The starting design was a 123-residue nanobody modelled against quinolinate synthase A (NadA) from Deinococcus, with its CDR3 lying along a target loop and its CDR1, CDR2 and framework resting on a neighbouring helical surface.

Target sequence: MAQTTQRPSRFIPGEVRAVQGDQTQTVPCVRLADLPGAALHRMLDHAGWALTHERSGLAIRALLPTERVGRRLMRRLAGHNFDREQAEIIRDEQLTADVLGHASQLTGEQLYAHNPDGTWTLTF

Starting nanobody: EVQLLESGGGEVQPGGSLRLSCAASGFTFSGLYMSWYRQAPGKQREWVSTIFPSGRTFYAESVKGRFTISRDNAKNTLYLQMSSLRAEDTAVYYCAKSGKLFSSKSEDHYDYWGQGTLVTVKP

Predicted complex (target, then binder):
């Protein structure tokens, strides 16, 4: 079997412009070098985390229940290029399928109920 | 309002088959990512399968080759065809709607689950 290295890409602290509702705010984030154009940050108006498209400031995926889940999602997406226009990303069916598939898998590995108020509650 | 209603569960012998359905309403069904999850007594809810707007499908390793996810956009219905069922497939099965990508609105990212349908595979 091919052997992988033990040194994965580091998460790099930074700031990202995030659009929430009709406002734009610069917030602390983490990036991954082999996932250009996306940044993970804490949501300001809900508990949870968002993976945000840097060019647009729009959340690619939000309501991630923990930073750990968000960081795991970023690693599973590593190699994809989000440093493109949103329309190009949406037309990249493999990328969009990977975002949703990995996010669904990762949240399914945690027993969370998604509440109508935008919060996540561990079930049982 | 989003509503997801699963049906088709029941008792089955090992090696048997069942087809689950999920009737969806309150949203535009076509173009959305739809999933099945399951939860056995005393265990964590686990992902089973997802179908994407393109028709591409993904499966948990434990069900590959035995389960087939599909959708009928005209009927707003999601399906799970299960075959070669085993005792370990016993669980409540949930239909799930994934949130929208690329939105500044937090509510667009909500995922929704149905109430579930019980599948029992006799030992």
């Amino acid at each position: 079997m091919a052997q992988t290295t033990q040194r994965p890409s580091r998460f790099i602290p930074g700031e990202v412009r995030a659009v929430q509702g009709d406002q734009t705010q610069t917030v602390p984030c983490v990036r991954l070098a082999d996932l250009p154009g996306a940044a993970l940050h804490r949501m300001l108006d809900h508990a949870g985390w968002a993976l945000t498209h840097e060019r647009s400031g729009l959340a690619i995926r939000a309501l991630l229940p923990t930073e750990r889940v968000g960081r795991r999602l970023m690693r599973r997406l590593a190699g994809h290029n989000f440093d493109r226009e949103q329309a190009e990303i949406i037309r990249d069916e493999q990328l969009t399928a990977d975002v949703l598939g990995h996010a669904s898998q990762l949240t399914g590995e945690q027993l969370y109920a998604h509440n109508p108020d935008g919060t996540w509650t561990l079930t049982f | 309002e989003v509503q997801l209603l699963e049906s088709g569960g029941g008792e089955v012998q090992p090696g048997g088959s069942l087809r689950l359905s999920c009737a969806a309403s309150g949203f535009t069904f076509s173009g959305l990512y739809m999933s099945w999850y399951r939860q056995a007594p005393g265990k964590q809810r686990e992902w089973v399968s997802t179908i994407f707007p393109s028709g591409r499908t993904f499966y948990a390793e434990s069900v590959k080759g035995r389960f087939t996810i599909s959708r009928d956009n005209a009927k707003n219905t999601l399906y799970l065809q299960m075959s070669s069922l085993r005792a370990e497939d016993t669980a409540v099965y949930y239909c799930a709607k994934s949130g929208k990508l690329f939105s500044s609105k937090s509510e667009d990212h909500y995922d929704y689950w149905g109430q579930g349908t019980l599948v029992t595979v006799k030992p």

Residues are numbered sequentially along each chain, not by an antibody scheme. In CDR3, Phe102 sat among target His53, Ile60, Gln86, Ile89 and Ile90, His109 lay along the target loop from Ala59 to Leu63, and Asp111 formed a salt bridge with target Arg61. On the helical surface, binder Tyr33 met Leu100, while binder Phe52 and Phe58 met Ala97. All structures, and all gains, losses and neutral effects described here, are computational estimates rather than measurements.

In round 1, L101I was predicted to leave the interaction with the target about the same. Both leucine and isoleucine rested against target Thr96 and Leu100, suggesting that this helical patch accepted either branching of an aliphatic side chain. The starting design remained the running best.

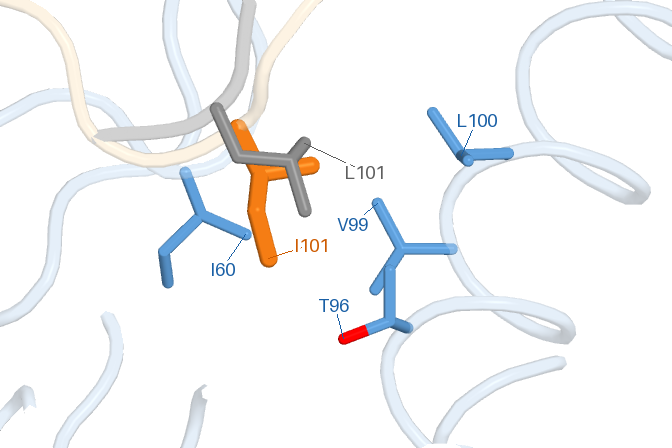
L101I beside target Ile60, Thr96, Val99 and Leu100, with the old side chain in gray, the new one in orange and target residues in blue. The close-ups each come from a single predicted structure, whose polar contacts are dashed; the discussion ignores those that don't recur across predictions.

In round 2, the computational screen predicted that F102V would weaken binding. Phe102 had filled a partly hydrophobic pocket while its backbone hydrogen-bonded to that of target Ala59. The variant could not be placed reliably, but valine was probably too short to reach target Ile60, Ile89 and Ile90 as the ring had.

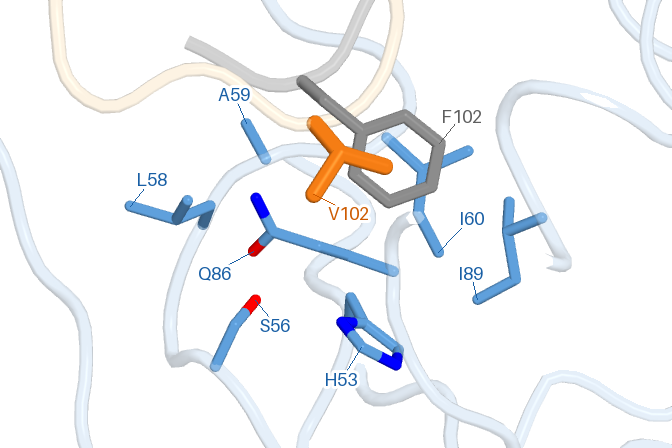
F102V with target His53, Ala59, Ile60, Gln86 and Ile89.

Round 3 compared D111M with the running best, and the computed outcome was strongly negative for binding. Asp111 had paired with target Arg61 and made a backbone hydrogen bond to target His114. No dependable pose emerged for the variant. Uncharged methionine cannot form the salt bridge, which plausibly accounted for the loss.

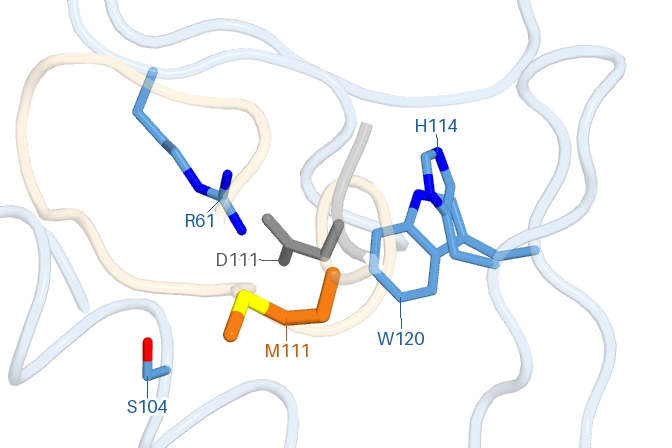
D111M laid onto the earlier design's pose, with target Arg61, Ser104, His114 and Trp120.

In round 4, H109S was modelled as unfavorable for binding. His109 had lain against target Ala59, Arg61, Ala62 and Leu63 and hydrogen-bonded to the Ala62 backbone. The variant's position was uncertain, although serine was presumably too small to cover this loop or reach the same partner.

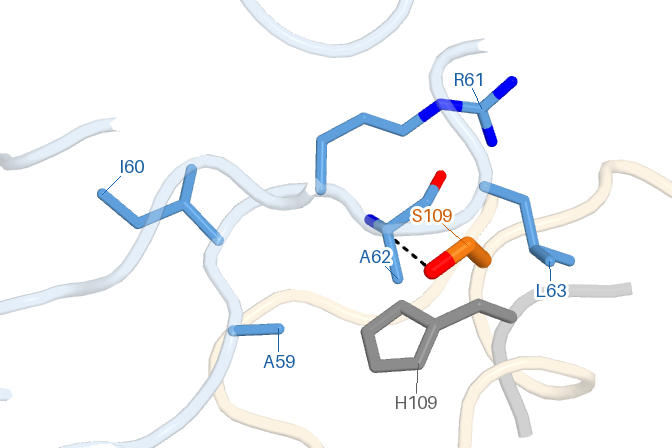
H109S along the target loop from Ala59 to Leu63.

Relative to the running best, G99Q with F102M in round 5 made the predicted interaction much weaker. Binder Gly99 had only grazed target Arg61 and Leu100, and Phe102 had occupied its pocket. Glutamine may have crowded the interface, or flexible methionine may have replaced the ring poorly. With no trustworthy structure and neither mutation tested alone, their effects could not be separated.

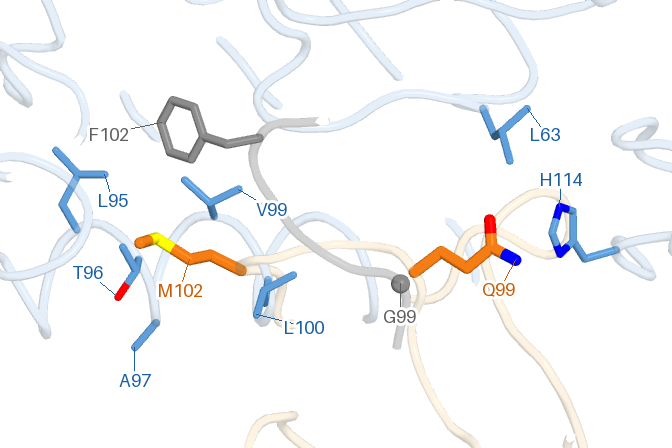
F102M and G99Q laid onto the earlier design's pose, with target Leu63, Thr96, Val99, Leu100 and His114.

Under the S106I variant of round 6, binding was expected to be essentially unaffected. Binder Ser106 had touched target His46, and isoleucine extended to Met43 and Leu63 as well. Elsewhere, binder Trp113 gained contact with target Tyr112, while binder Tyr110 left target His114. The added hydrophobic contact brought no clear benefit, and the mutation was not kept.

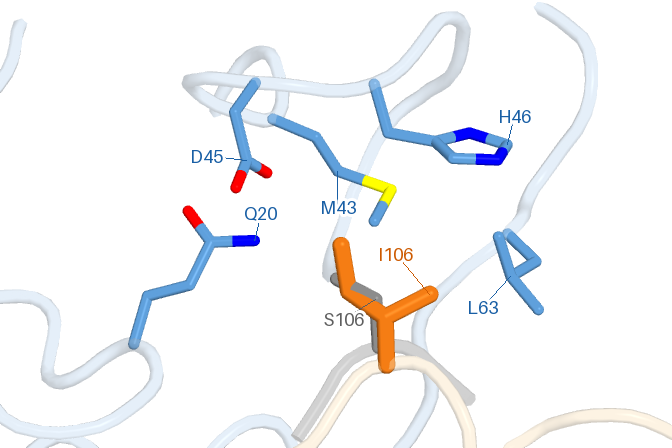
S106I with target Gln20, Met43, His46 and Leu63.

In round 7, S104T was predicted to weaken binding. Binder Ser104 had sat against target Val19, hydrogen-bonding to the backbone of target Gly21 through both its own backbone and its hydroxyl. Threonine keeps the hydroxyl, so its extra methyl group may have disturbed this close fit, though the model was too uncertain to show it.

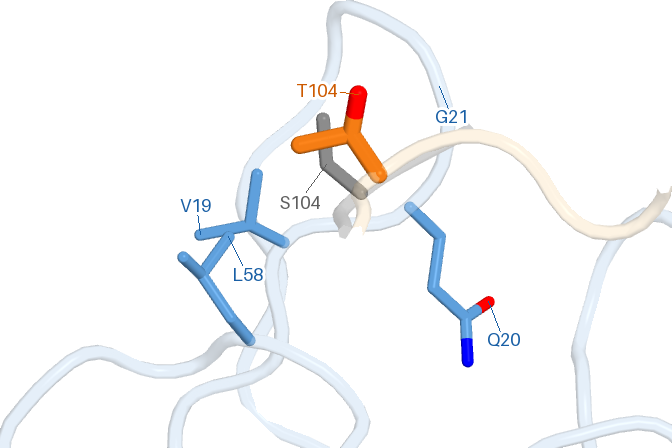
S104T with target Val19, Gln20, Gly21 and Leu58.

Round 8 compared S98H plus S106V with the running best, and the computed outcome was positive for binding. Binder Ser98 had scarcely reached target Ser104, whereas His98 hydrogen-bonded to it and leaned on target Leu100. Val106 kept the contact with target His46 and added Gln20, Met43 and Leu63. The pose also shifted, and binder Tyr110 lost target His114. The neutral result for S106I hinted that histidine mattered more, but neither mutation was isolated. Both were carried forward in the new running best.

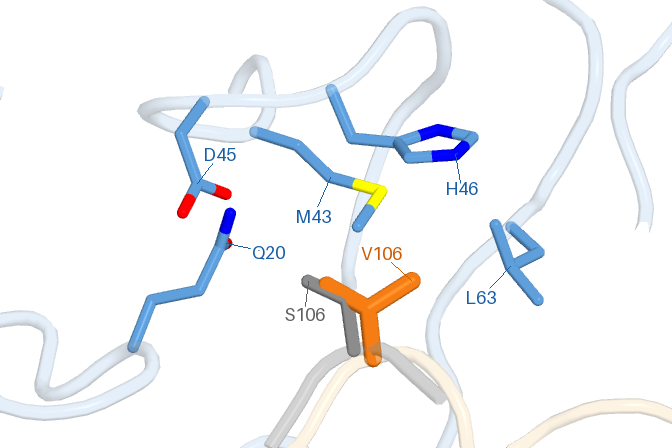
S106V with target Gln20, Met43, Asp45, His46 and Leu63.

In round 9, S103W was modelled as highly unfavorable for binding. Binder Ser103 had made a backbone-to-backbone hydrogen bond with target Ala59, and the variant gave no reliable pose. Such pairing holds the chains close together and probably left no room for an indole ring.

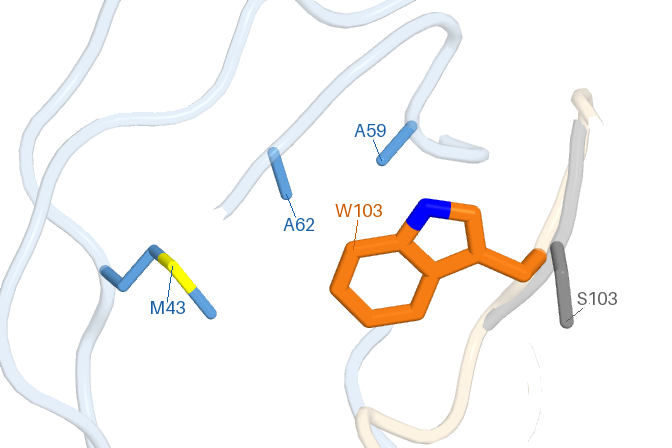
S103W with target Met43, Ala59 and Ala62.

Relative to the running best, F102I with H109V in round 10 made the predicted interaction far weaker. The pair removed both the phenyl ring from the pocket beside target Ile60 and the imidazole that bonded to the target Ala62 backbone. The new contacts could not be established, nor the loss divided between the mutations. As in earlier substitutions at these positions, smaller side chains appeared to be poor replacements for the rings.

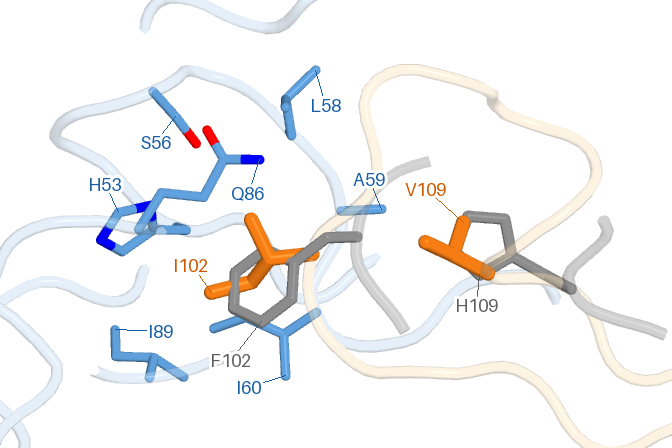
F102I and H109V, with target His53, Ala59, Ile60, Gln86 and Ile89.

Under the F52A variant of round 11, interaction with the target was predicted to be strongly favored. Phe52 in CDR2 had pressed against target Glu93, Thr96 and Ala97, whereas alanine only brushed Glu93. The gains appeared elsewhere: binder Tyr33 now reached target Thr96 and Ala97, and framework Tyr37 hydrogen-bonded to the backbone of target Gly101. The bulky ring had probably kept its neighbours from settling onto the helix, despite making contacts of its own. F52A joined the running best.

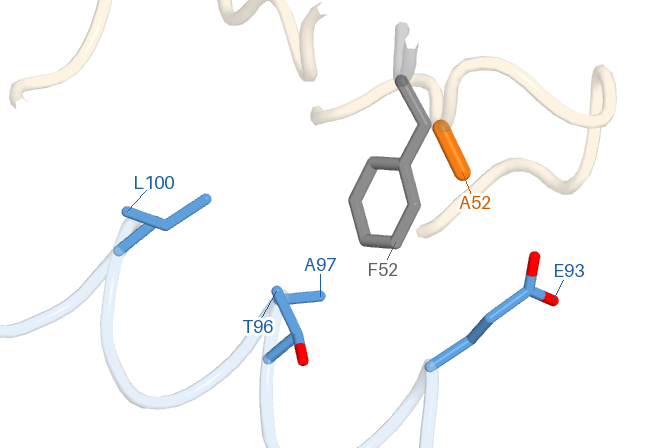
F52A with target Glu93, Thr96, Ala97 and Leu100.

In round 12, Y110P was modelled as unfavorable for binding. Binder Tyr110 had contacted target Leu63 and Trp120, and proline kept Leu63 while exchanging Trp120 for Tyr112. Although binder Glu1 gained contact with target Thr119, His98 lost a hydrogen bond to the target Leu100 backbone and His109 left target Leu63. Proline's constrained backbone may have distorted the surrounding CDR3.

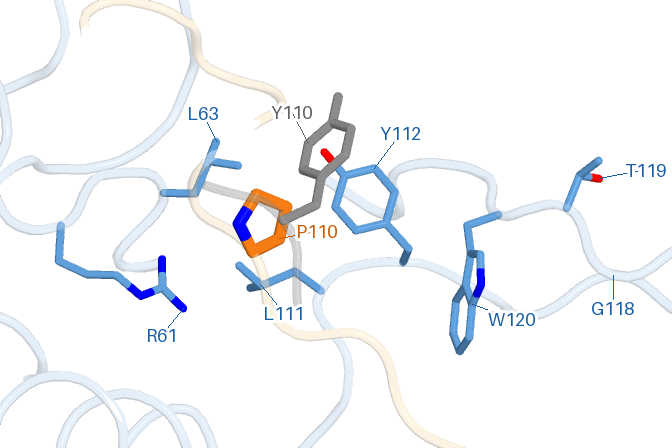
Y110P with target Arg61, Leu63, Tyr112, Thr119 and Trp120.

Relative to the running best, V106P in round 13 made the predicted interaction neither clearly stronger nor weaker. Proline retained valine's contacts with target Gln20, Met43 and His46 but lost Leu63. This part of CDR3 seemed tolerant of side-chain shape and backbone restriction alike, and Val106 was retained.

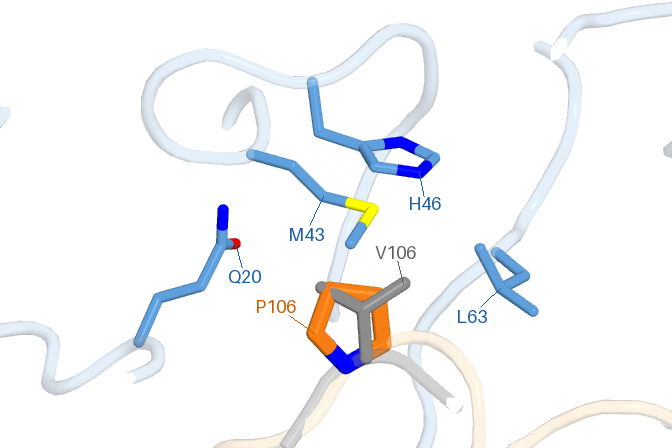
V106P with target Gln20, Met43, His46 and Leu63.

Under the H98T variant of round 14, binding was expected to be disfavored. Threonine still touched target Leu100 but lacked histidine's hydrogen bonds to the Leu100 backbone and to target Ser104. Binder Tyr33 also lost target Ala97, and binder Arg56 lost a salt bridge with target Glu93. Histidine's longer polar reach therefore appeared to help seat the nanobody along the helical surface.

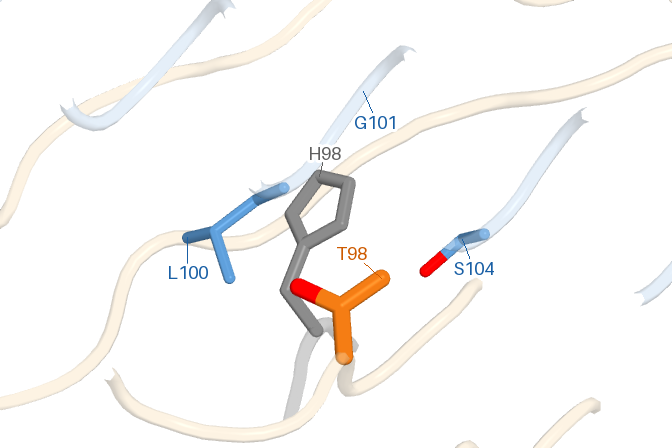
H98T with target Leu100, Gly101 and Ser104.

In round 15, the screen predicted that S104G with H109E would weaken binding. Binder Ser104 had contacted target Val19 and Gln20 and paired with the Gly21 backbone, but glycine merely skimmed Gly21. Glutamate made only glancing contact with target Arg61, Ala62 and Leu63, where histidine had fitted closely. The hydrogen bonds from binder His98 to target Leu100 and from binder Ser103 to target Ala59 also disappeared, suggesting a general loosening of CDR3 to which either mutation could have contributed.

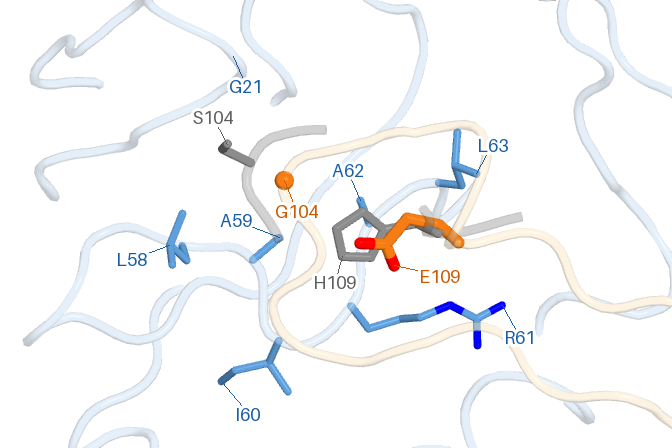
H109E and S104G with target Gly21 and the loop from Leu58 to Leu63.

Round 16 compared Y110R with the running best, and the computed outcome was positive for binding. Arginine kept tyrosine's contact with target Leu63, gave up Trp120 and formed no salt bridge, so its own contacts did not explain the gain. Binder Phe102 did acquire a backbone hydrogen bond with target Ile60, perhaps because a more flexible residue at 110 let CDR3 settle closer. Y110R was kept.

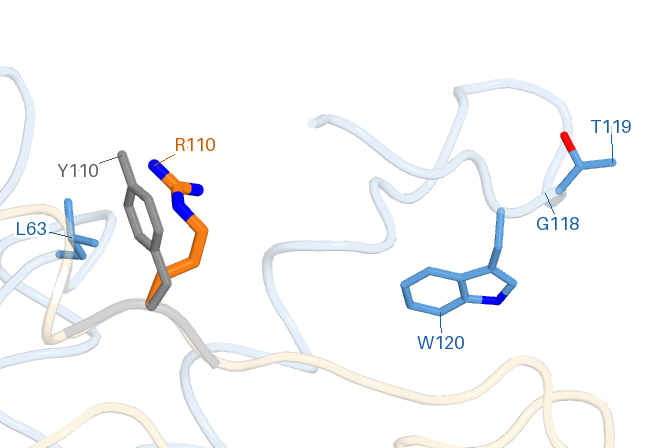
Y110R with target Leu63, Gly118, Thr119 and Trp120.

The best design overall carried F52A, S98H, S106V and Y110R. It was predicted to bind far better than the starting design, and its interface was modelled with confidence.

Final nanobody: EVQLLESGGGEVQPGGSLRLSCAASGFTFSGLYMSWYRQAPGKQREWVSTIAPSGRTFYAESVKGRFTISRDNAKNTLYLQMSSLRAEDTAVYYCAKHGKLFSSKVEDHRDYWGQGTLVTVKP

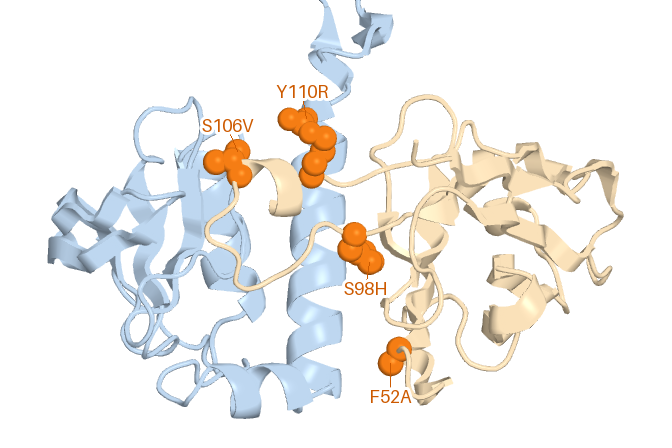
The final complex, with the target in pale blue, the binder in pale orange and side chains that differ from the start as orange spheres.

Taken together, the predictions favored a CDR3 fitted closely to the target loop from Ala59 to Leu63. The preferred binder residues were phenylalanine at 102 for the pocket beside target Ile60, histidine at 109 to cover and hydrogen-bond to the loop, and aspartate at 111 opposite target Arg61. Small serines suited binder positions 103 and 104, where the backbones paired. On the helical surface, the models favored a hydrogen-bonding histidine at 98 and a small residue at 52, with binder Tyr33 and Tyr37 against the target and Arg56 paired with target Glu93.

Binder position 101 accepted leucine or isoleucine, 106 tolerated varied side chains, and 110 did best with arginine. The predictions argued against bulk at 52 or 103, branching at 104, threonine at 98, proline at 110, loss of the rings at 102 and 109, and removal of the negative charge at 111.